Scientist: The target is a glycosyltransferase family 2 protein from Campylobacter coli, possibly just one domain, and the binder is an antibody Fv.

Target: MEIKYDVSIIVPVYNRENLIKPCIDSINAQTLDKSRWEVIFVDDASTDGSVEVIEKLINENINYRIIKREIPSGNASAPRNEGIKASLGKYVFFFGLR

Starting design: VH: QVQLQESGPGLVKPSETLSLTCTVSGGSINGVRLYWGWIRQPPGKGLEWIGSIDFSGSTNYNPSLKSRVTISVDTSKNQFSLKMNSMTAADTAVYYCARTITNIEFYDGAVILGNNDYWGQGTLVTVSS VL: QSALTQPPSVSGAPGQRVAISCTGSSASISKYSRVHWYQQLPRTAPKLLIYGSKNRPSGVPDRFSGSQSGTSASLVITGLQPEDEADYFCQSFDRSLRTIVFGTGTKVTVL

A model of the two together, with the target as the first chain:
């Protein structure tokens, strides 16, 4: 496991296409250097435009990424666990559905 | 700002091994969403993907070429390389290196390789006796 | 291998509209396997023109647009210019083969 960032922000997503951009704007408003953190969206089989919105944002932000499930997990902890497993940050924070 | 440049011999004898190197400048080869690929184009014809490698050394190869191809990465030199065995005249082509961005990752570790946003200028490799 | 299908050529006069189709399968073009487009001027490397089926990178004129429907995609050039004369390739990812696949290529001729 290679640590590349100070912080990983895990953002669980389910059918929140209208909240993705405000979420990113809130994260980007921080004073911390963006090279020191990553954002991992964890999509739990969204059926709205959530994945499309995320795909456009991550094409322009190389340190952001998406992990996706095609079938809902049925497990509230699964998106968080998948985000932690994929993270490359020294510290892990959760943001989103709340 | 990221630039890629192919280097290697332009002439290869039949049955021998092609060896090409791509040097990456203006950015690190160690990007999480980045794959480093080789693509070829026979004169007057279309594009054929050969294979790609990520910073961890994980490779994907075109199944039709897989038995002859090895792609490797040297992070200390910010380079990646192609070796292709048993060259024939049908392998005469312009060889490009390119940076590929991962489009989507899935829970099971599957990925969708996306667009090729930076390309080298290409190098012509001729296979001739 | 399996390639995405494009018409071999299309043509138009300056100022006209041309469209280039790119046809795949459910494995190669789908909700998550988007289509990317490249312009290749004579004797140059391909250049990314459209990504994610419809998005233009910085510096690409808005007369280029892309769309995707089902297992097919389209590149449209409006206001055709002489400098648009080039080869155009589509590209996607085939999820069944786990491979990058390119289209067969389309030569655009400006009359």
């Amino acid at each position: 496991m290679e640590i590349k960032y100070d912080v990983s922000i895990i953002v669980p997503v389910y059918n929140r296409e209208n909240l993705i951009k405000p979420c990113i704007d809130s994260i980007n408003a921080q004073t911390l250097d963006k090279s020191r953190w990553e954002v991992i969206f964890v999509d739990d089989a969204s059926t709205d435009g959530s994945v499309e919105v995320i795909e456009k944002l991550i094409n322009e932000n190389i340190n952001y990424r998406i992990i996706k499930r095609e079938i809902p997990s049925g497990n509230a902890s699964a998106p968080r666990n998948e985000g932690i497993k994929a993270s490359l940050g020294k510290y892990v924070f959760f943001f989103g559905l709340r | 700002q990221v630039q890629l440049q192919e280097s290697g011999p332009g002439l290869v004898k039949p049955s021998e091994t092609l060896s090409l190197t791509c040097t990456v400048s203006g950015g690190s080869i160690n990007g999480v969403r980045l794959y480093w690929g080789w693509i070829r184009q026979p004169p007057g014809k279309g594009l054929e993907w050969i294979g790609s490698i990520d910073f961890s050394g994980s490779t994907n190869y075109n199944p039709s070429l897989k038995s002859r191809v090895t792609i490797s990465v040297d992070t200390s030199k910010n380079q990646f390389s192609l070796k292709m065995n048993s060259m024939t005249a049908a392998d005469t082509a312009v060889y490009y290196c390119a940076r590929t961005i991962t489009n989507i990752e899935f829970y099971d570790g599957a990925v969708i390789l996306g667009n090729n946003d930076y390309w080298g200028q290409g190098t012509l490799v001729t296979v001739s006796s | 291998q399996s390639a995405l299908t494009q018409p071999p050529s299309v043509s138009g006069a300056p100022g006209q509209r041309v469209a280039i189709s790119c046809t795949g399968s459910s494995a190669s073009i789908s909700k998550y396997s988007r289509v990317h487009w490249y312009q290749q001027l004579p004797r140059t490397a391909p250049k990314l023109l459209i990504y994610g089926s419809k998005n233009r990178p910085s510096g690409v004129p808005d007369r280029f647009s892309g769309s995707q429907s089902g297992t097919s995609a389209s590149l449209v050039i409006t206001g055709l210019q002489p400098e648009d004369e080039a080869d155009y390739f589509c590209q996607s990812f085939d999820r069944s083969l786990r491979t990058i696949v390119f289209g067969t290529g389309t030569k655009v001729t400006v009359l």

Where does the antibody sit?

Colleague: Across the target's helix from V51 to E60, its strand from Y64 to K68, and nearby loops. Numbering is sequential along each chain, and binder residues are marked heavy or light. All structures and outcomes here are computed, not measured. Each design is compared with the template, the best so far.

Scientist: What happens with heavy R33S + heavy N115T + light Y51A?

Colleague: Predicted binding is greatly reduced. In the template, heavy R33 hydrogen-bonds to the target backbone at I58 and Y64, while heavy N115 and light Y51 meet target N59. The shorter replacements probably cannot reach as far, but no reliable complex emerges to show it.

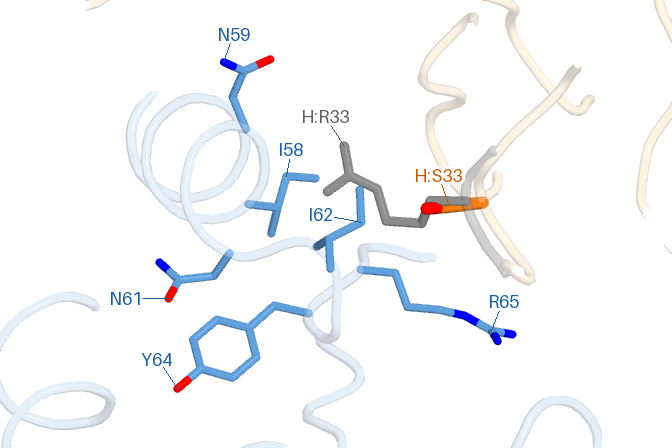
Heavy R33S overlaid on the earlier pose, with the old side chain gray, the new one orange, and target residues including I58 and Y64 blue. Only one of the repeated predictions is pictured each time, with dashes for its possible hydrogen bonds; the discussion ignores those that don't recur across predictions.

Scientist: And heavy G31Y + heavy N103T + light Y32D?

Colleague: The calculation favors it. Heavy Y31 rests against target K4 and I62, where glycine had no steady contact, though heavy V32 loses K4. Light D32 turns a hydrogen bond with target K68 into a salt bridge, despite the nearby negative charge of E70. Heavy 103 only grazes the target either way. The credit cannot be divided, but this becomes the template.

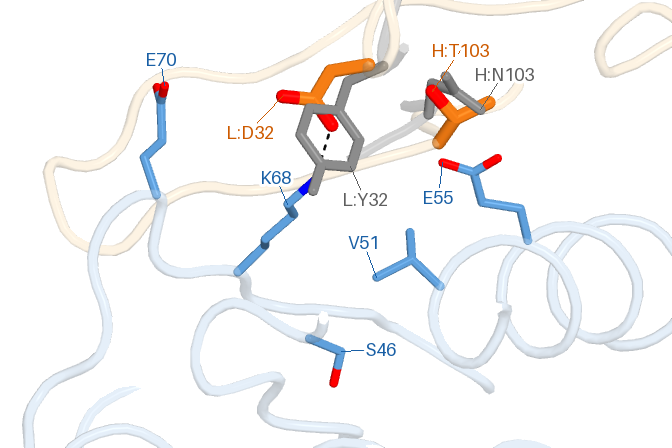
Light Y32D and heavy N103T with target E55, K68 and E70.

Scientist: What about heavy F55L + heavy S56T + light R34E?

Colleague: It is strongly disfavored by the calculation. Light R34 forms salt bridges with target E52 and E55, whereas glutamate puts like charges together at E55, a plausible cause. Heavy 55 also trades contact with target M1 for a faint touch on K4, and heavy 56 remains uninvolved.

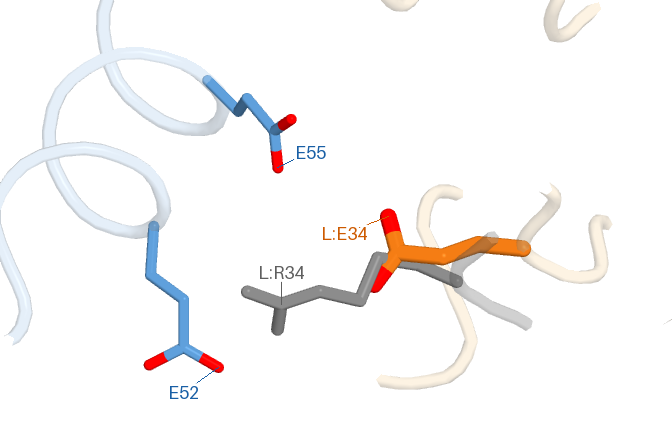
Light R34E beside target E52 and E55.

Scientist: Next is heavy E105D + heavy Y107S + light Y51S.

Colleague: Predicted binding falls sharply, and the pose is uncertain. Heavy E105 normally pairs with target R65, heavy Y107 covers a patch including I67, R69 and E82, and light Y51 touches N59. All three side chains shrink, so lost reach and surface may add up.

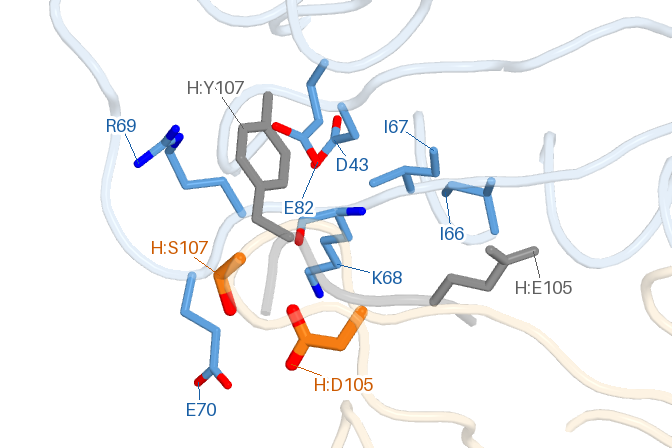
Heavy Y107S and heavy E105D overlaid on the earlier pose near target I67, R69 and E82.

Scientist: How does heavy Y31M + light R34Y + light R95L fare?

Colleague: The calculation heavily disfavors it and finds no dependable placement. It removes the ring against target K4 and I62, plus the arginines pairing with target E52, E55 and E70. Neutral replacements cannot form those salt bridges, which may be the cost.

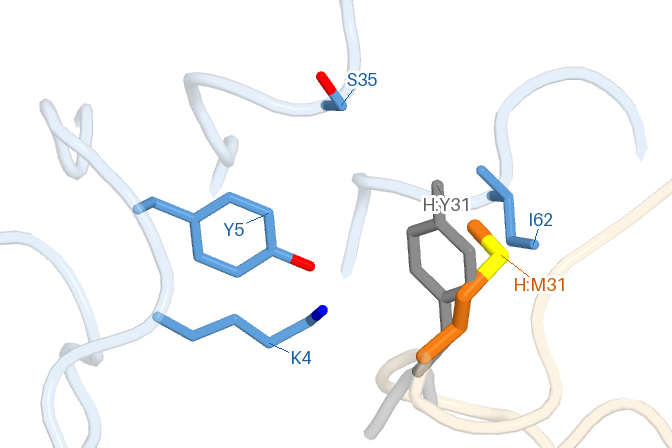
Heavy Y31M overlaid on the earlier pose near target K4 and I62.

Scientist: And heavy F55W alone?

Colleague: Predicted binding is essentially unchanged. The larger ring lies against target K4 instead of M1, and light K54 loses its salt bridge to target E52. The extra bulk brings no apparent net benefit, so the template stays.

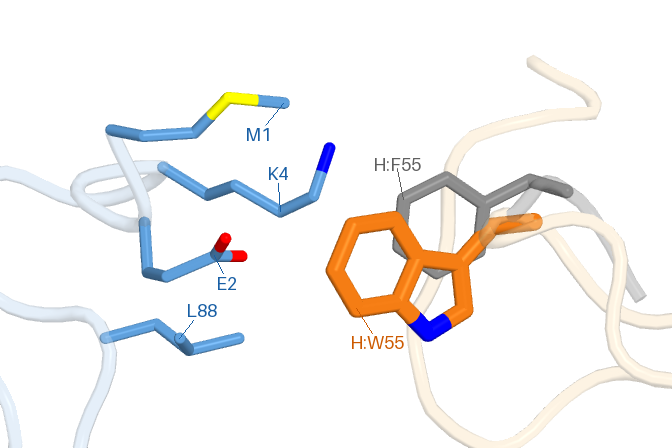
Heavy F55W with target M1 and K4.

Scientist: What does heavy R33W + light Y51F + light R95A do?

Colleague: It greatly reduces predicted binding, leaving the new contacts unknown. Light F51 keeps a ring where tyrosine meets target N59, but alanine cannot replace light R95's salt bridge to target E70. Tryptophan may also be unable to reproduce heavy R33's hydrogen bond to the target backbone at Y64.

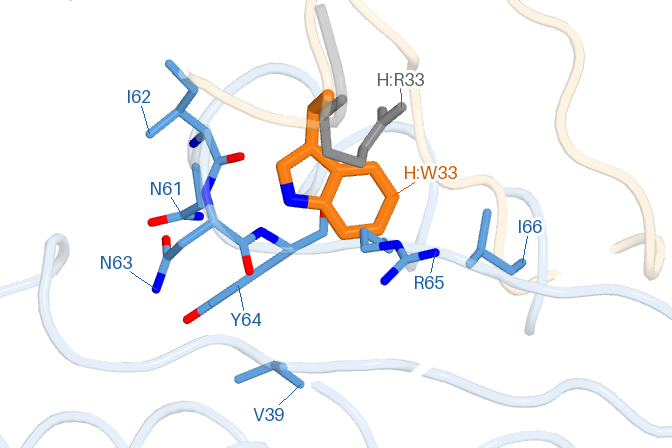
Heavy R33W overlaid on the earlier pose near target Y64 and R65.

Scientist: Then heavy Y31V + heavy R33P + light Y51W?

Colleague: This design is strongly disfavored by the calculation, with no trustworthy pose. Valine offers less surface to target K4 and I62, proline cannot donate heavy R33's hydrogen bond, and tryptophan adds bulk by target N59. Any of these could contribute.

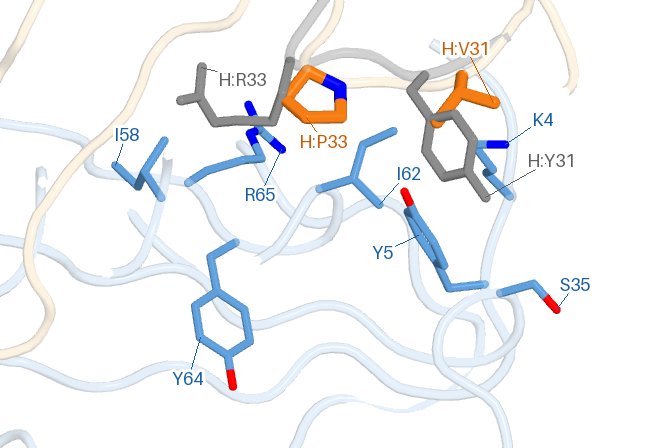
Heavy R33P and heavy Y31V overlaid on the earlier pose near target K4, I62 and Y64.

Scientist: What about heavy Y107P?

Colleague: Predicted binding improves. Proline keeps contact with target I67, R69 and E82, but gives up V42 and K68, including a backbone hydrogen bond to K68. Light D32 meanwhile fits closer against that lysine. Contacts alone hardly explain the gain; perhaps proline stiffens CDR-H3 in a suitable shape. This is the new template.

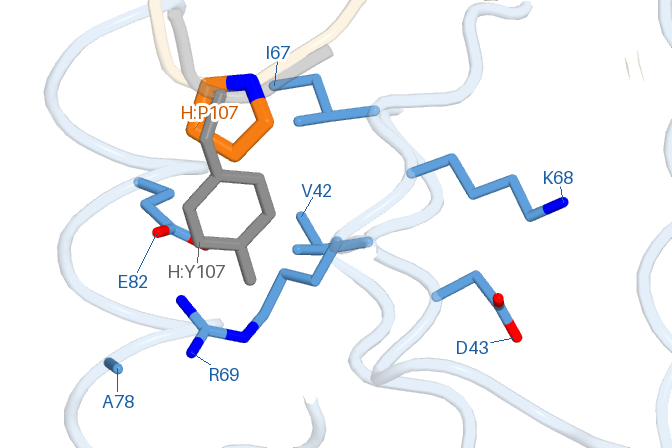
Heavy Y107P with target I67, K68, R69 and E82.

Scientist: Next comes heavy V32L + heavy P107N + light Y51L.

Colleague: Predicted binding drops steeply, and the antibody cannot be placed reliably. Leucine might crowd heavy V32's spot against target R65 and L88. Asparagine removes proline's constraint, and light 51 loses its ring beside target N59. Their effects cannot be separated.

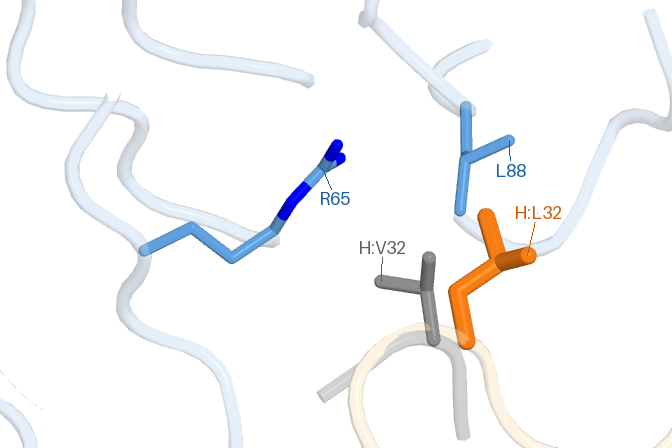
Heavy V32L overlaid on the earlier pose beside target R65 and L88.

Scientist: And heavy N30D + heavy R33F?

Colleague: The calculation strongly disfavors the pair, giving no credible complex. Heavy N30 bonds to target K4 through its backbone, which aspartate could preserve. Heavy R33 uses its side chain to bond to the target backbone at I58, N61 and Y64. Phenylalanine cannot, making it the likelier cause.

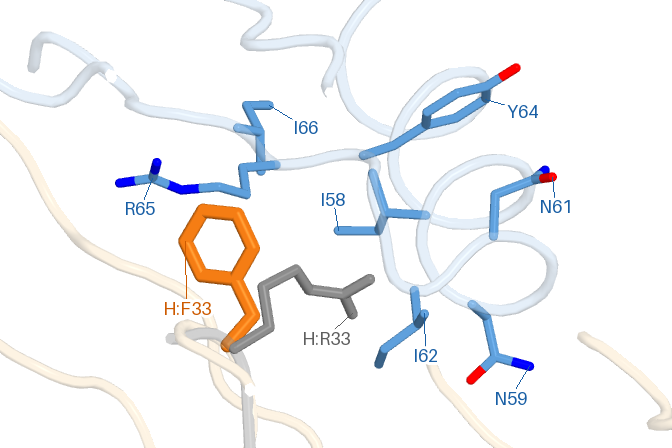
Heavy R33F overlaid on the earlier pose near target I58, N61 and Y64.

Scientist: How about heavy I101L + heavy I104Y + light P57R?

Colleague: It is favored by the calculation and becomes the template. Heavy I104 contacts only target K68, while tyrosine also reaches V51, E55 and I66 and hydrogen-bonds to E55, apparently bridging helix and strand. Heavy L101 settles against target N59, which isoleucine only brushes, and light 57 makes no steady contact. The combination prevails despite losses that include light R34's salt bridge to target E52.

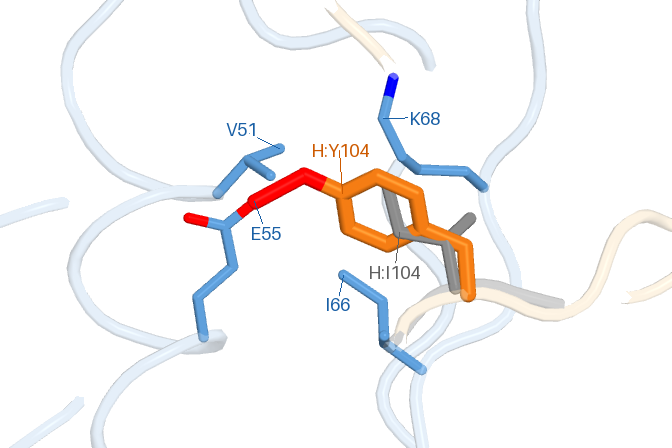
Heavy I104Y among target V51, E55, I66 and K68.

Scientist: What happens with heavy E105R?

Colleague: Predicted binding is reduced. The backbone hydrogen bonds to target I66 and K68 survive, but the salt bridge with R65 and the contact with I67 disappear. A positive side chain probably makes a poor neighbor for target R65.

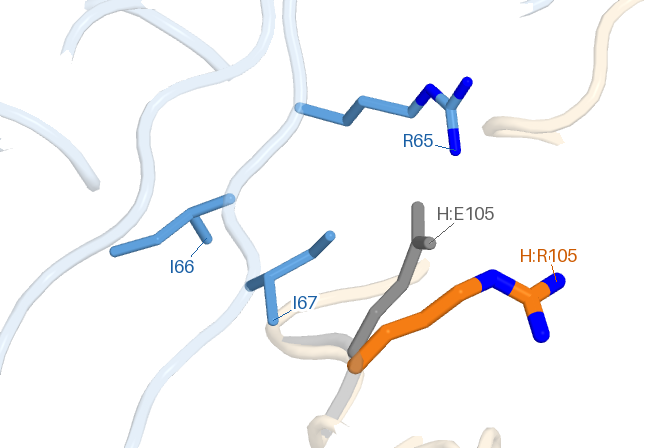
Heavy E105R with target R65, I66 and I67.

Scientist: And heavy Y31H + heavy E105F?

Colleague: This pair improves predicted binding and is carried forward. Heavy H31 leaves target K4, keeps I62, and adds hydrogen bonds to Y5 and N63. Heavy F105 retains the backbone bonds and lies against target R65 and I67. The salt bridge is therefore dispensable in this combination, perhaps because a flat ring suits those side chains, though neither replacement is isolated.

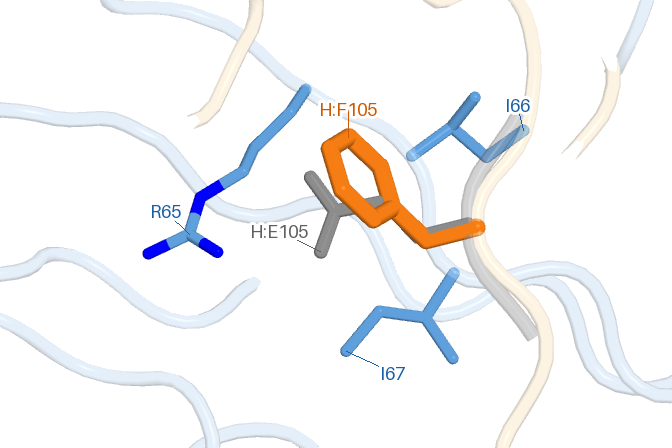
Heavy E105F against target R65, I66 and I67.

Scientist: What about heavy N115D?

Colleague: Predicted binding stays about level. Either side chain hydrogen-bonds to target N59, and the new charge gains no salt bridge. Heavy L101 regains contact with N59, while light R34 sits less snugly against target E55. The template is kept.

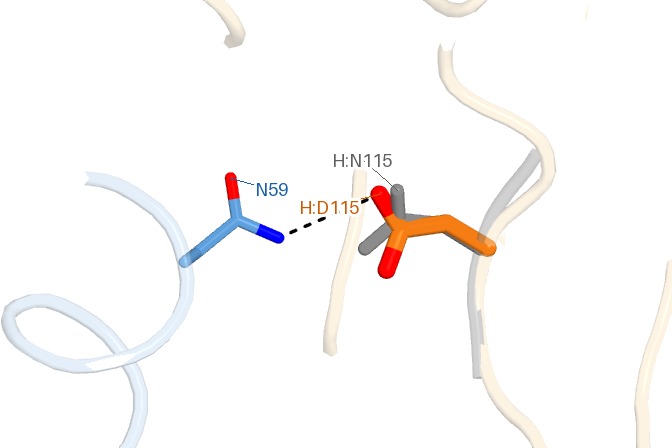
Heavy N115D beside target N59.

Scientist: Then heavy H31G + heavy F105Y + light R34Y?

Colleague: Predicted binding is much reduced. Heavy G31 loses the contacts with target Y5, I62 and N63. Heavy Y105 keeps target R65 and the backbone bonds but loses I67. Light Y34 touches target E52 without replacing arginine's salt bridges, present in this template to both E52 and E55. Heavy R33 also loses its bonds to target I58 and Y64 while gaining one to N61, so the damage looks widespread.

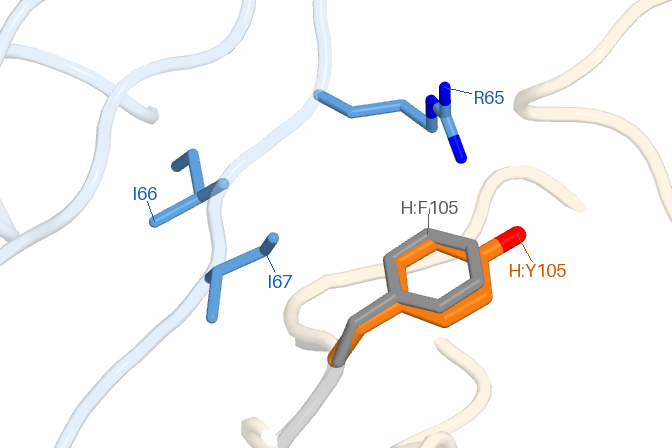
Heavy F105Y with target R65, I66 and I67.

Scientist: And heavy N30D by itself?

Colleague: The calculation shows no real preference, so the template stands. A salt bridge to target K4 replaces the backbone hydrogen bond, apparently an even trade. That further implicates heavy R33F in the earlier pair, although the template has changed since.

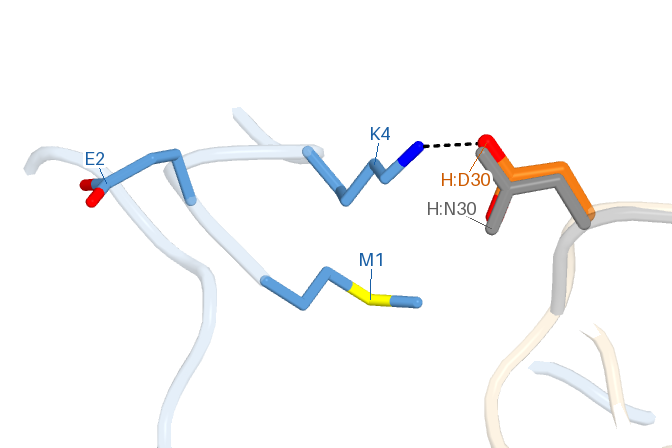
Heavy N30D near target M1, E2 and K4.

Scientist: Which design is best overall?

Colleague: The one carrying heavy G31H + heavy I101L + heavy N103T + heavy I104Y + heavy E105F + heavy Y107P + light Y32D + light P57R. Its predicted binding is greatly improved over the start, and its modelled interface is confident.

Final design: VH: QVQLQESGPGLVKPSETLSLTCTVSGGSINHVRLYWGWIRQPPGKGLEWIGSIDFSGSTNYNPSLKSRVTISVDTSKNQFSLKMNSMTAADTAVYYCARTLTTYFFPDGAVILGNNDYWGQGTLVTVSS VL: QSALTQPPSVSGAPGQRVAISCTGSSASISKDSRVHWYQQLPRTAPKLLIYGSKNRRSGVPDRFSGSQSGTSASLVITGLQPEDEADYFCQSFDRSLRTIVFGTGTKVTVL

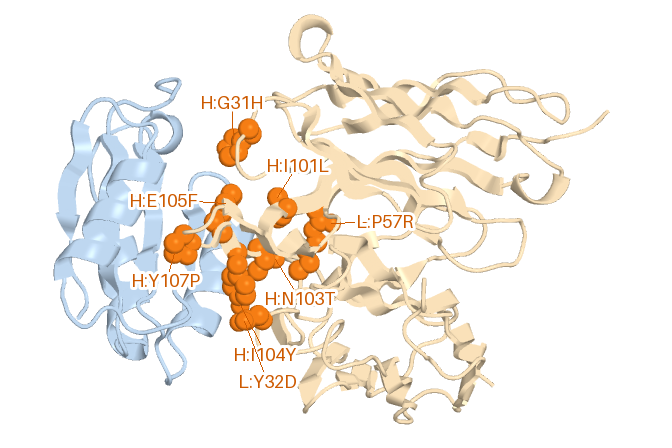
The whole final complex, with the target pale blue, the binder pale orange, and side chains that differ from the start as orange spheres.

Scientist: So what does this target want from a binder?

Colleague: The predictions favor CDR-H3 pairing its backbone with target I66 and K68, with tyrosine at heavy 104 over V51, phenylalanine at heavy 105 against R65 and I67, and proline at heavy 107. Of those, only proline's benefit is shown alone. In CDR-H1, they favor histidine at heavy 31 beside target Y5 and N63, and arginine at heavy 33 bonding to the target backbone.

On the light chain, they favor complementary charges: R34, K54 and R95 facing target E52, E55 and E70, and D32 facing target K68. Target N59 is met by a hydrogen-bonding side chain at heavy 115 and by light Y51.

They disfavor arginine at heavy 105. Every design replacing heavy R33, light R34, light Y51 or light R95 is also strongly disfavored, always alongside other replacements, so those residues are best kept even though their separate contributions remain uncertain.